# Side-chain replacements in a nanobody directed at a Lin1244/Lin1753-like domain

The target is a bacterial Lin1244/Lin1753-like N-terminal domain-containing protein.

Target sequence: MDYFPFDVDFFEDEKIAAISGEFGLKGEIVAVKLLCAIYRNGYFILWSDMLRLKILRDLPGVSPDLLDKIVNRLVRWEFFDKALFDSVGVLTSRGIQKRYLSVARRRTGTEEMPYLVVDVDGNPLQSELLSTETPQSKVNERKKEIFPL

Starting nanobody, numbered sequentially along the chain: QVQLVESGGGSVQAGGSLRLSCAASGSVLDLFIMGWFRQAPGKEREGVAALYSLTGGTYYANSVKGRFTVSLDNAKNTVYLQMNSLKPEDTALYYCAATLRWRNKDSIGSNMDYWGQGTQVTVSA

All structures and changes in binding described here are computed predictions, and none has been measured.

Step 1. With L29Q and W102K, the nanobody is predicted to bind much more weakly than the parent, the best design so far. In the parent, Leu29 of CDR1 rests against the target's Arg73 and Arg76, while Trp102 of CDR3 lies on its Phe85, Asp86, Val88 and Gly89 and hydrogen-bonds to their backbone at positions 85 and 86. The variant cannot be placed reliably. Lysine is probably a poor substitute for the broad indole ring, although either replacement could be responsible.

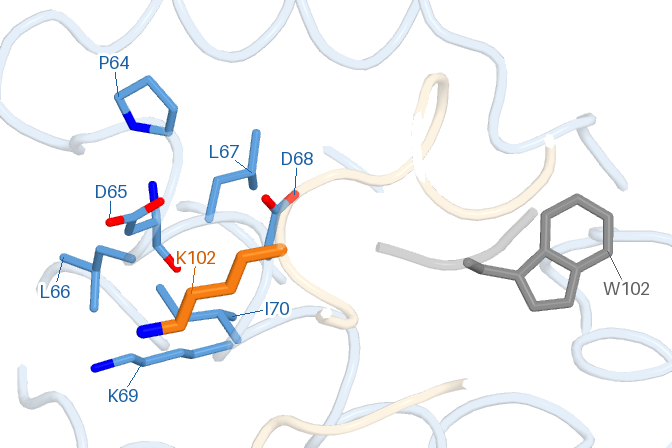
W102K overlaid on the parent's pose near target residues Pro64 to Ile70, with the old side chain gray, the new one orange and the target blue. The close-ups each come from a single predicted structure, whose polar contacts are dashed; the text follows the consensus of the predictions, so the two can differ.

Step 2. R101K, in CDR3, weakens predicted binding. Arg101 forms a salt bridge with the target's Asp49 and packs against its Arg52 and Asp68, whereas lysine only grazes Asp68. The charge is unchanged, so arginine's reach and flat guanidinium group appear to matter.

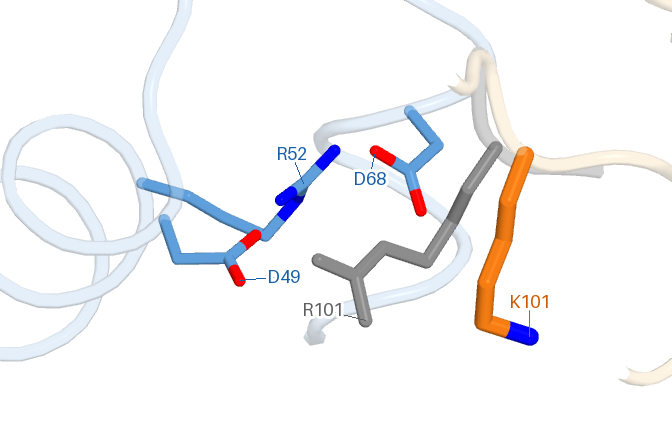
R101K with the target's Asp49, Arg52 and Asp68.

Step 3. The CDR3 replacement G109E is predicted to bind far more weakly. Gly109 only brushes the target's Phe147, and no dependable pose emerges with glutamate. So small a contact explains little, but the loop may need glycine's flexibility or lack of bulk.

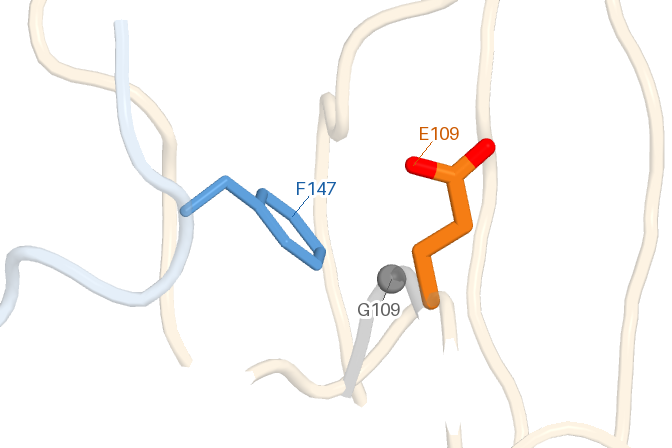
G109E superimposed on the parent's pose beside the target's Phe147.

Step 4. Combining L100P and D106Q in CDR3 gives much weaker predicted binding. Leu100 lies at the fringe of the target's Asp68, and Asp106 at that of its Glu145, Ile146 and Pro148. The variant's position is uncertain. Proline could distort the loop, but its effect cannot be separated from that of glutamine.

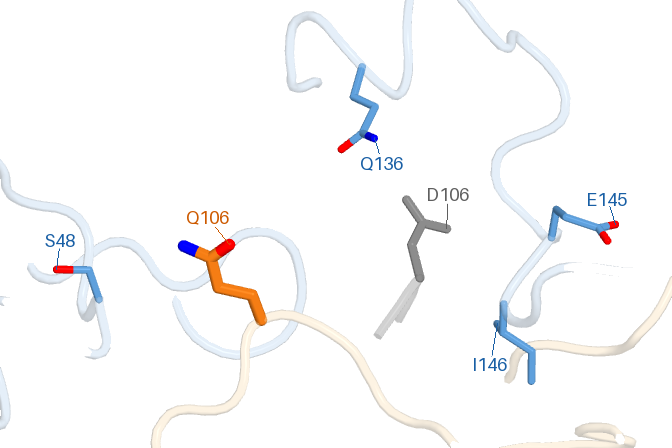
D106Q on the parent's pose, with the target's Ser48, Gln136, Glu145 and Ile146.

Step 5. After D30N, in CDR1, the nanobody is predicted to bind much more weakly. Asp30 forms salt bridges with the target's Lys69 and Arg73, one helical turn apart, and the variant has no reliable pose. Asparagine keeps nearly the same shape without the charge, which suggests that these ion pairs anchor the loop.

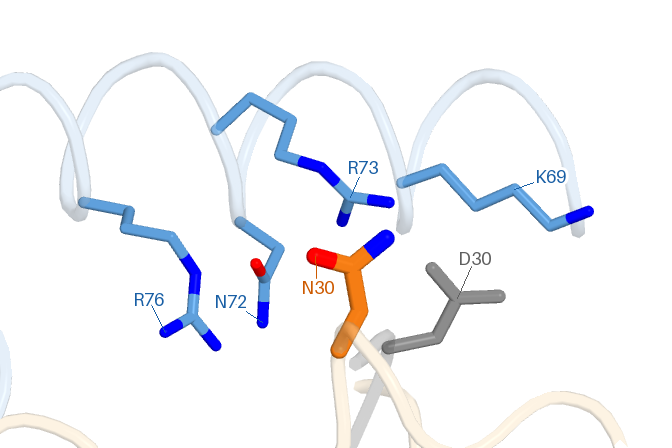
D30N overlaid on the parent's pose among the target's Lys69, Asn72, Arg73 and Arg76.

Step 6. D30E with F32Y, both in CDR1, causes a large fall in predicted binding and leaves the arrangement of the complex unresolved. Glutamate lengthens the acid that pairs with the target's Lys69 and Arg73. Tyrosine adds a hydroxyl to a ring that packs against the target's Asn72 and Phe85. Either extension might spoil a close fit.

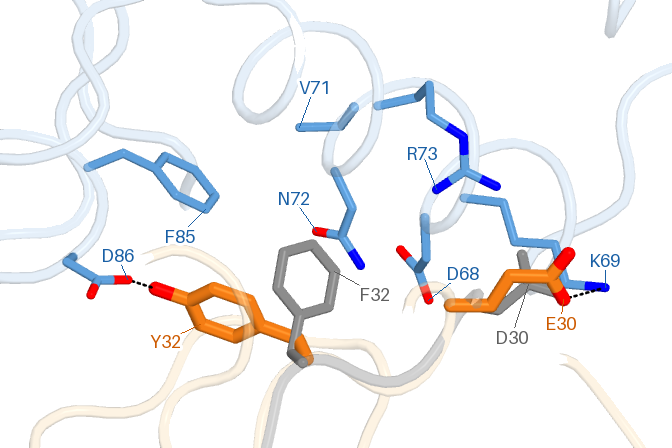
D30E and F32Y with target residues including Lys69, Asn72, Arg73 and Phe85.

Step 7. The variant carrying L29K and F32L is expected to bind far more weakly. It cannot be positioned with confidence. Lys29 would bring positive charge toward the target's Arg73 and Arg76, and Leu32 would offer no aromatic ring to its Asn72 and Phe85. Both are plausible costs, and neither is isolated.

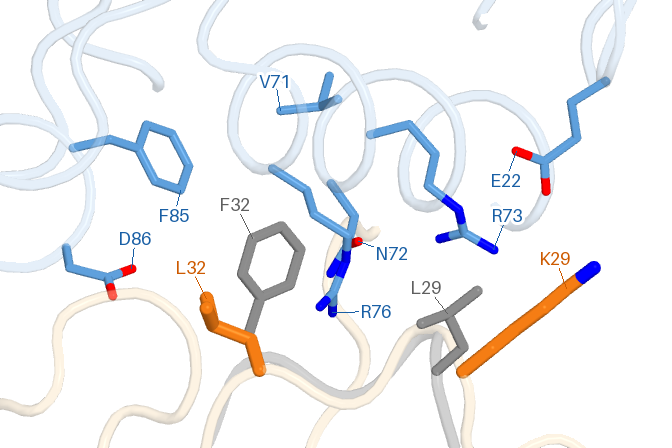
L29K and F32L on the parent's pose, near the target's Asn72, Arg73, Arg76 and Phe85.

Step 8. D106Y alone is predicted to weaken binding greatly. The CDR3 aspartate makes only glancing contact with the target's Glu145, Ile146 and Pro148, yet the variant has no trustworthy pose. These contacts do not account for the loss, and Asp106 may instead help to shape its own loop.

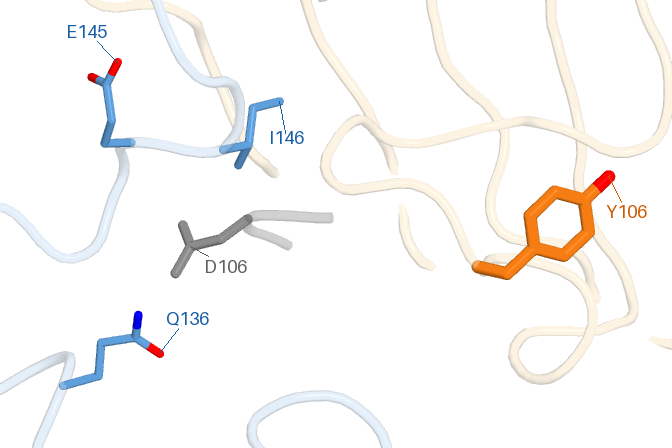
D106Y superimposed on the parent's pose, with the target's Gln136, Glu145 and Ile146.

Step 9. With L29E and M34V in CDR1, the nanobody is predicted to bind more tightly, and it becomes the parent. Glu29 keeps the backbone hydrogen bond to the target's Arg76 but gives up leucine's packing, and the binder's Asp30 loses a backbone hydrogen bond to the target's Asn72. Neither methionine nor valine at position 34 makes steady contact. An acid may suit the nearby target arginines, though no new salt bridge appears, and valine could act within the nanobody. The gain belongs to the pair.

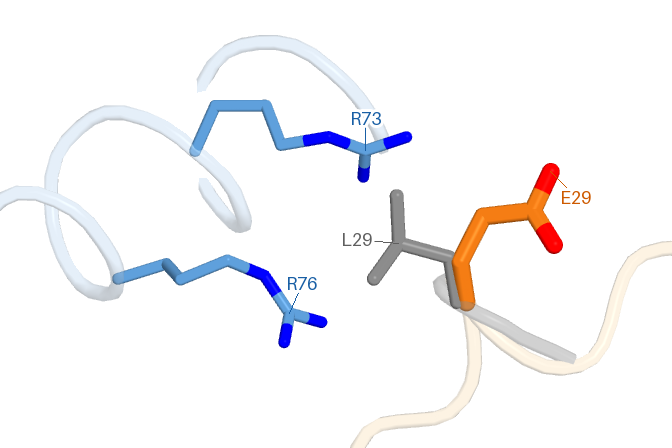
L29E beside the target's Arg73 and Arg76.

Step 10. Y52K and W102Y together make predicted binding much weaker. Tyr52 of CDR2 and Trp102 of CDR3 both pack against the target's Asp86, and the variant lacks a reliable pose. Lysine could in principle pair with that acid, but any such benefit seems outweighed by removing one ring and shrinking the other.

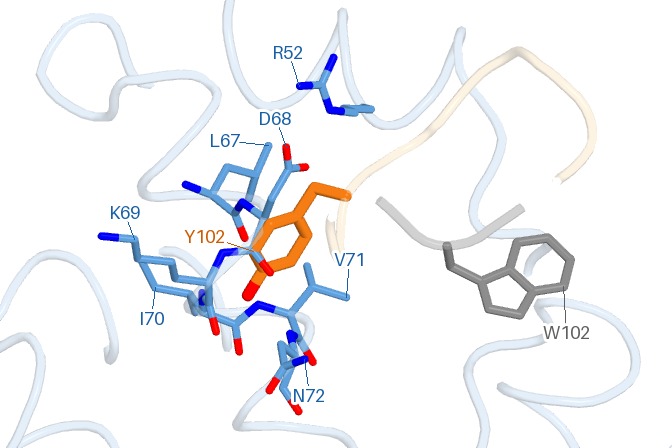
W102Y overlaid on the parent's pose, with the target's Arg52 and Leu67 to Asn72.

Step 11. Predicted binding is tighter with T55S, in CDR2, which is carried forward. Serine preserves threonine's packing on the target's Lys82 and Asp86 and both hydrogen bonds to Asp86, while the pose shifts. The binder's Leu54 exchanges contact with the target's Lys82 for Phe85 and gains a backbone hydrogen bond to Asp86. The binder's Phe32 moves from the target's Val71 to Asp68. Removing a methyl group may let CDR2 settle better against the helix.

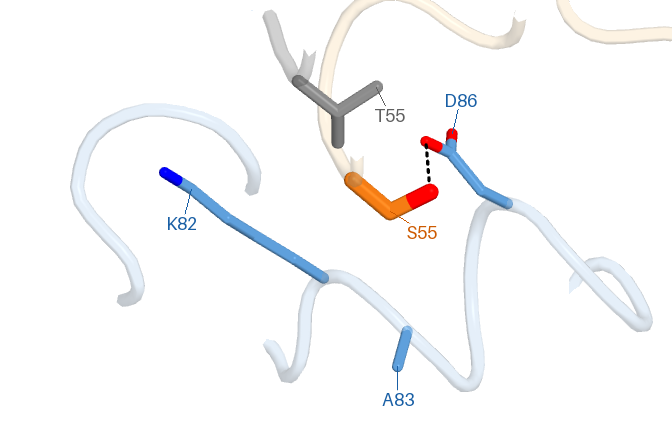
T55S with the target's Lys82, Ala83 and Asp86.

Step 12. The pair Y52L and S107G is predicted to bind much more weakly. No clear pose is obtained. Leucine removes the CDR2 ring that lies against the target's Asp86, while glycine may loosen CDR3 where Ser107 skims the target's Pro148. Their contributions cannot be told apart.

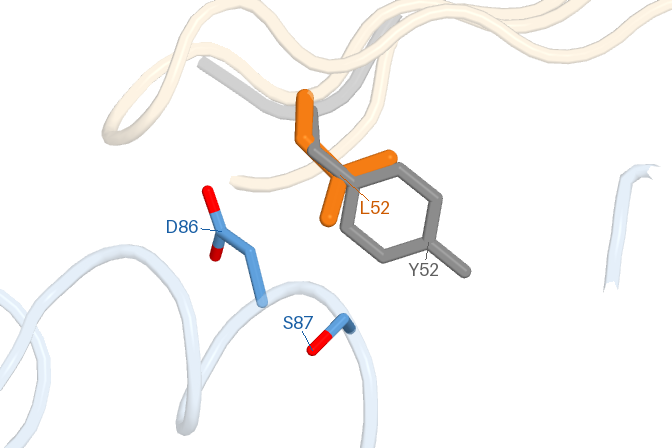
Y52L on the parent's pose beside the target's Asp86 and Ser87.

Step 13. F32I, in CDR1, lowers predicted binding sharply. Isoleucine still meets the target's Asn72 and Phe85 but no longer its Asp68, and the pose moves. The binder's Glu29 and Leu31 lose backbone hydrogen bonds to the target's Arg73 and Asn72, respectively, and its Ser55 parts from the target's Lys82. A new backbone hydrogen bond from the binder's Leu100 to Asn72 does not compensate. The phenyl ring apparently helps to seat the surrounding loops.

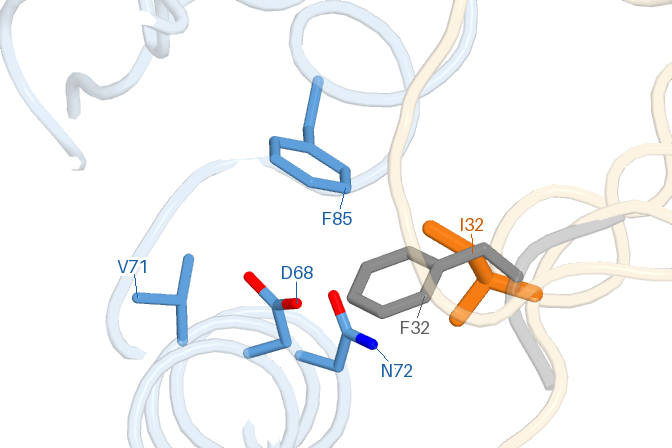
F32I among the target's Asp68, Val71, Asn72 and Phe85.

Step 14. Introducing N111Y into CDR3 yields a nanobody predicted to bind far more weakly. Asn111 has no persistent contact with the target, yet the variant cannot be placed reliably. The contacts offer no explanation, although a bulky ring might disturb the loop.

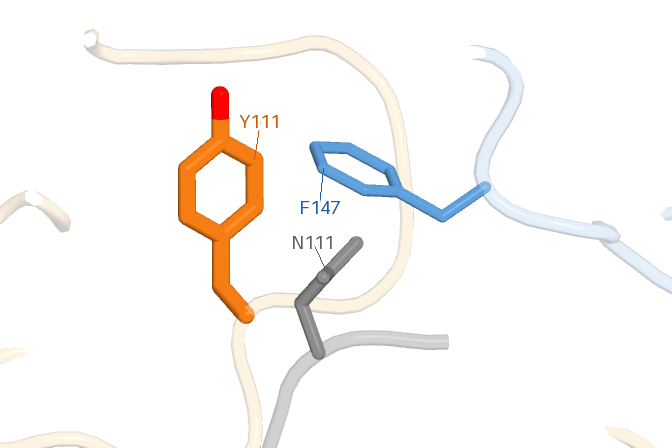
N111Y overlaid on the parent's pose near the target's Phe147.

Step 15. For R101D with W102F, predicted binding is much weaker. The pose of this CDR3 variant is undetermined. Aspartate would place a negative charge near the target's Asp49 and Asp68, and phenylalanine lacks the indole NH that can bond to the target's backbone at Phe85 and Asp86. Either could contribute.

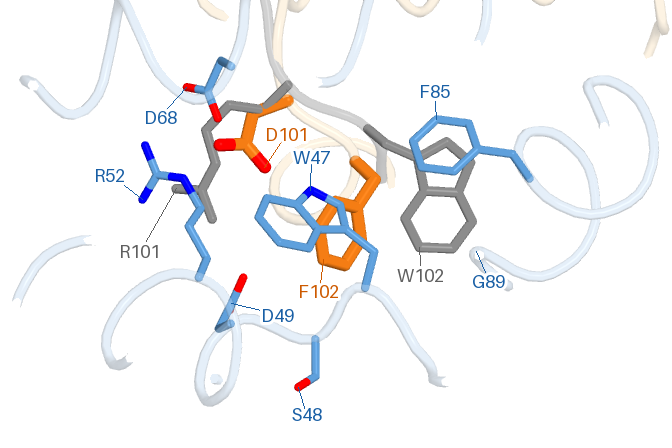
R101D and W102F on the parent's pose, with target residues including Asp49, Arg52, Asp68 and Phe85.

Step 16. With L100R in CDR3, the nanobody is predicted to bind more weakly. Where leucine only grazes the target's Asp68, arginine forms a salt bridge with its Asp65. The pose shifts, however, and the binder's Phe32 loses the target's Asp68, while its Leu54 loses both the packing on Phe85 and the backbone hydrogen bond to Asp86. The new ion pair seems to cost more than it supplies.

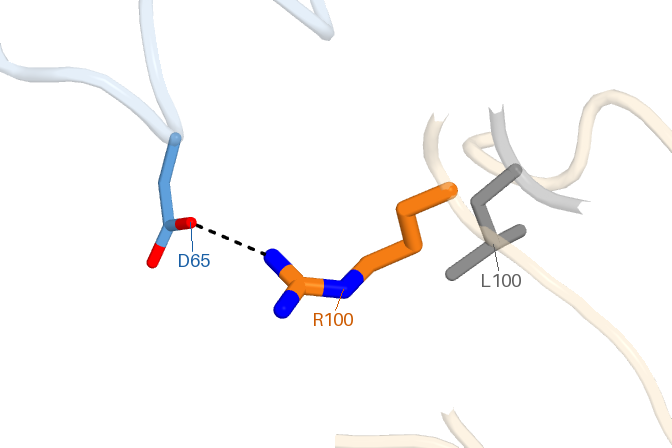
L100R with the target's Asp65.

The best design overall carries L29E, M34V and T55S. It has a confidently modelled interface and is predicted to bind far more tightly than the starting nanobody.

Final sequence: QVQLVESGGGSVQAGGSLRLSCAASGSVEDLFIVGWFRQAPGKEREGVAALYSLSGGTYYANSVKGRFTVSLDNAKNTVYLQMNSLKPEDTALYYCAATLRWRNKDSIGSNMDYWGQGTQVTVSA

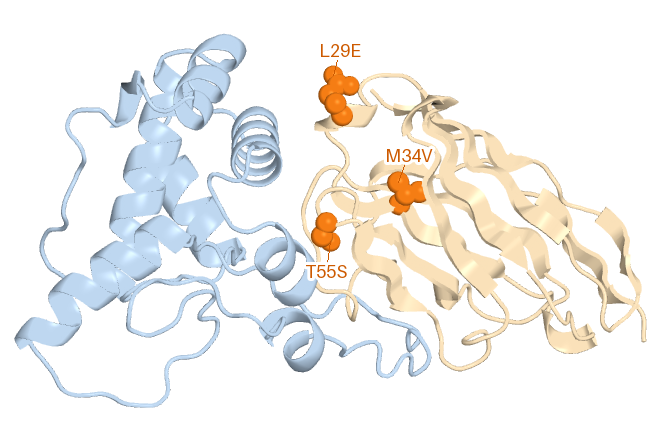
The final complex, with the target pale blue, the nanobody pale orange and the side chains that differ from the start as orange spheres.

Against this target, the predictions favor aspartate at binder position 30, facing the target's Lys69 and Arg73, and phenylalanine at 32, lying against its Asp68, Asn72 and Phe85. At 101 they prefer arginine, which reaches the target's Asp49 where lysine does not. Glutamate at 29 is favored together with valine at 34.

Around the target's Phe85 and Asp86, the favored binder residues are a small hydroxyl-bearing serine at 55, the nonpolar Leu54, and the rings of Tyr52 and Trp102. The case for those rings rests on their contacts and on paired replacements, and Leu54 is never varied.

The predictions argue against neutralizing Asp30, replacing Phe32 with a branched aliphatic side chain, or adding a salt bridge at 100 that displaces existing contacts. They also disfavor tyrosine at 106 or 111 and glutamate at 109, so CDR3 positions with little target contact should not be assumed free to change.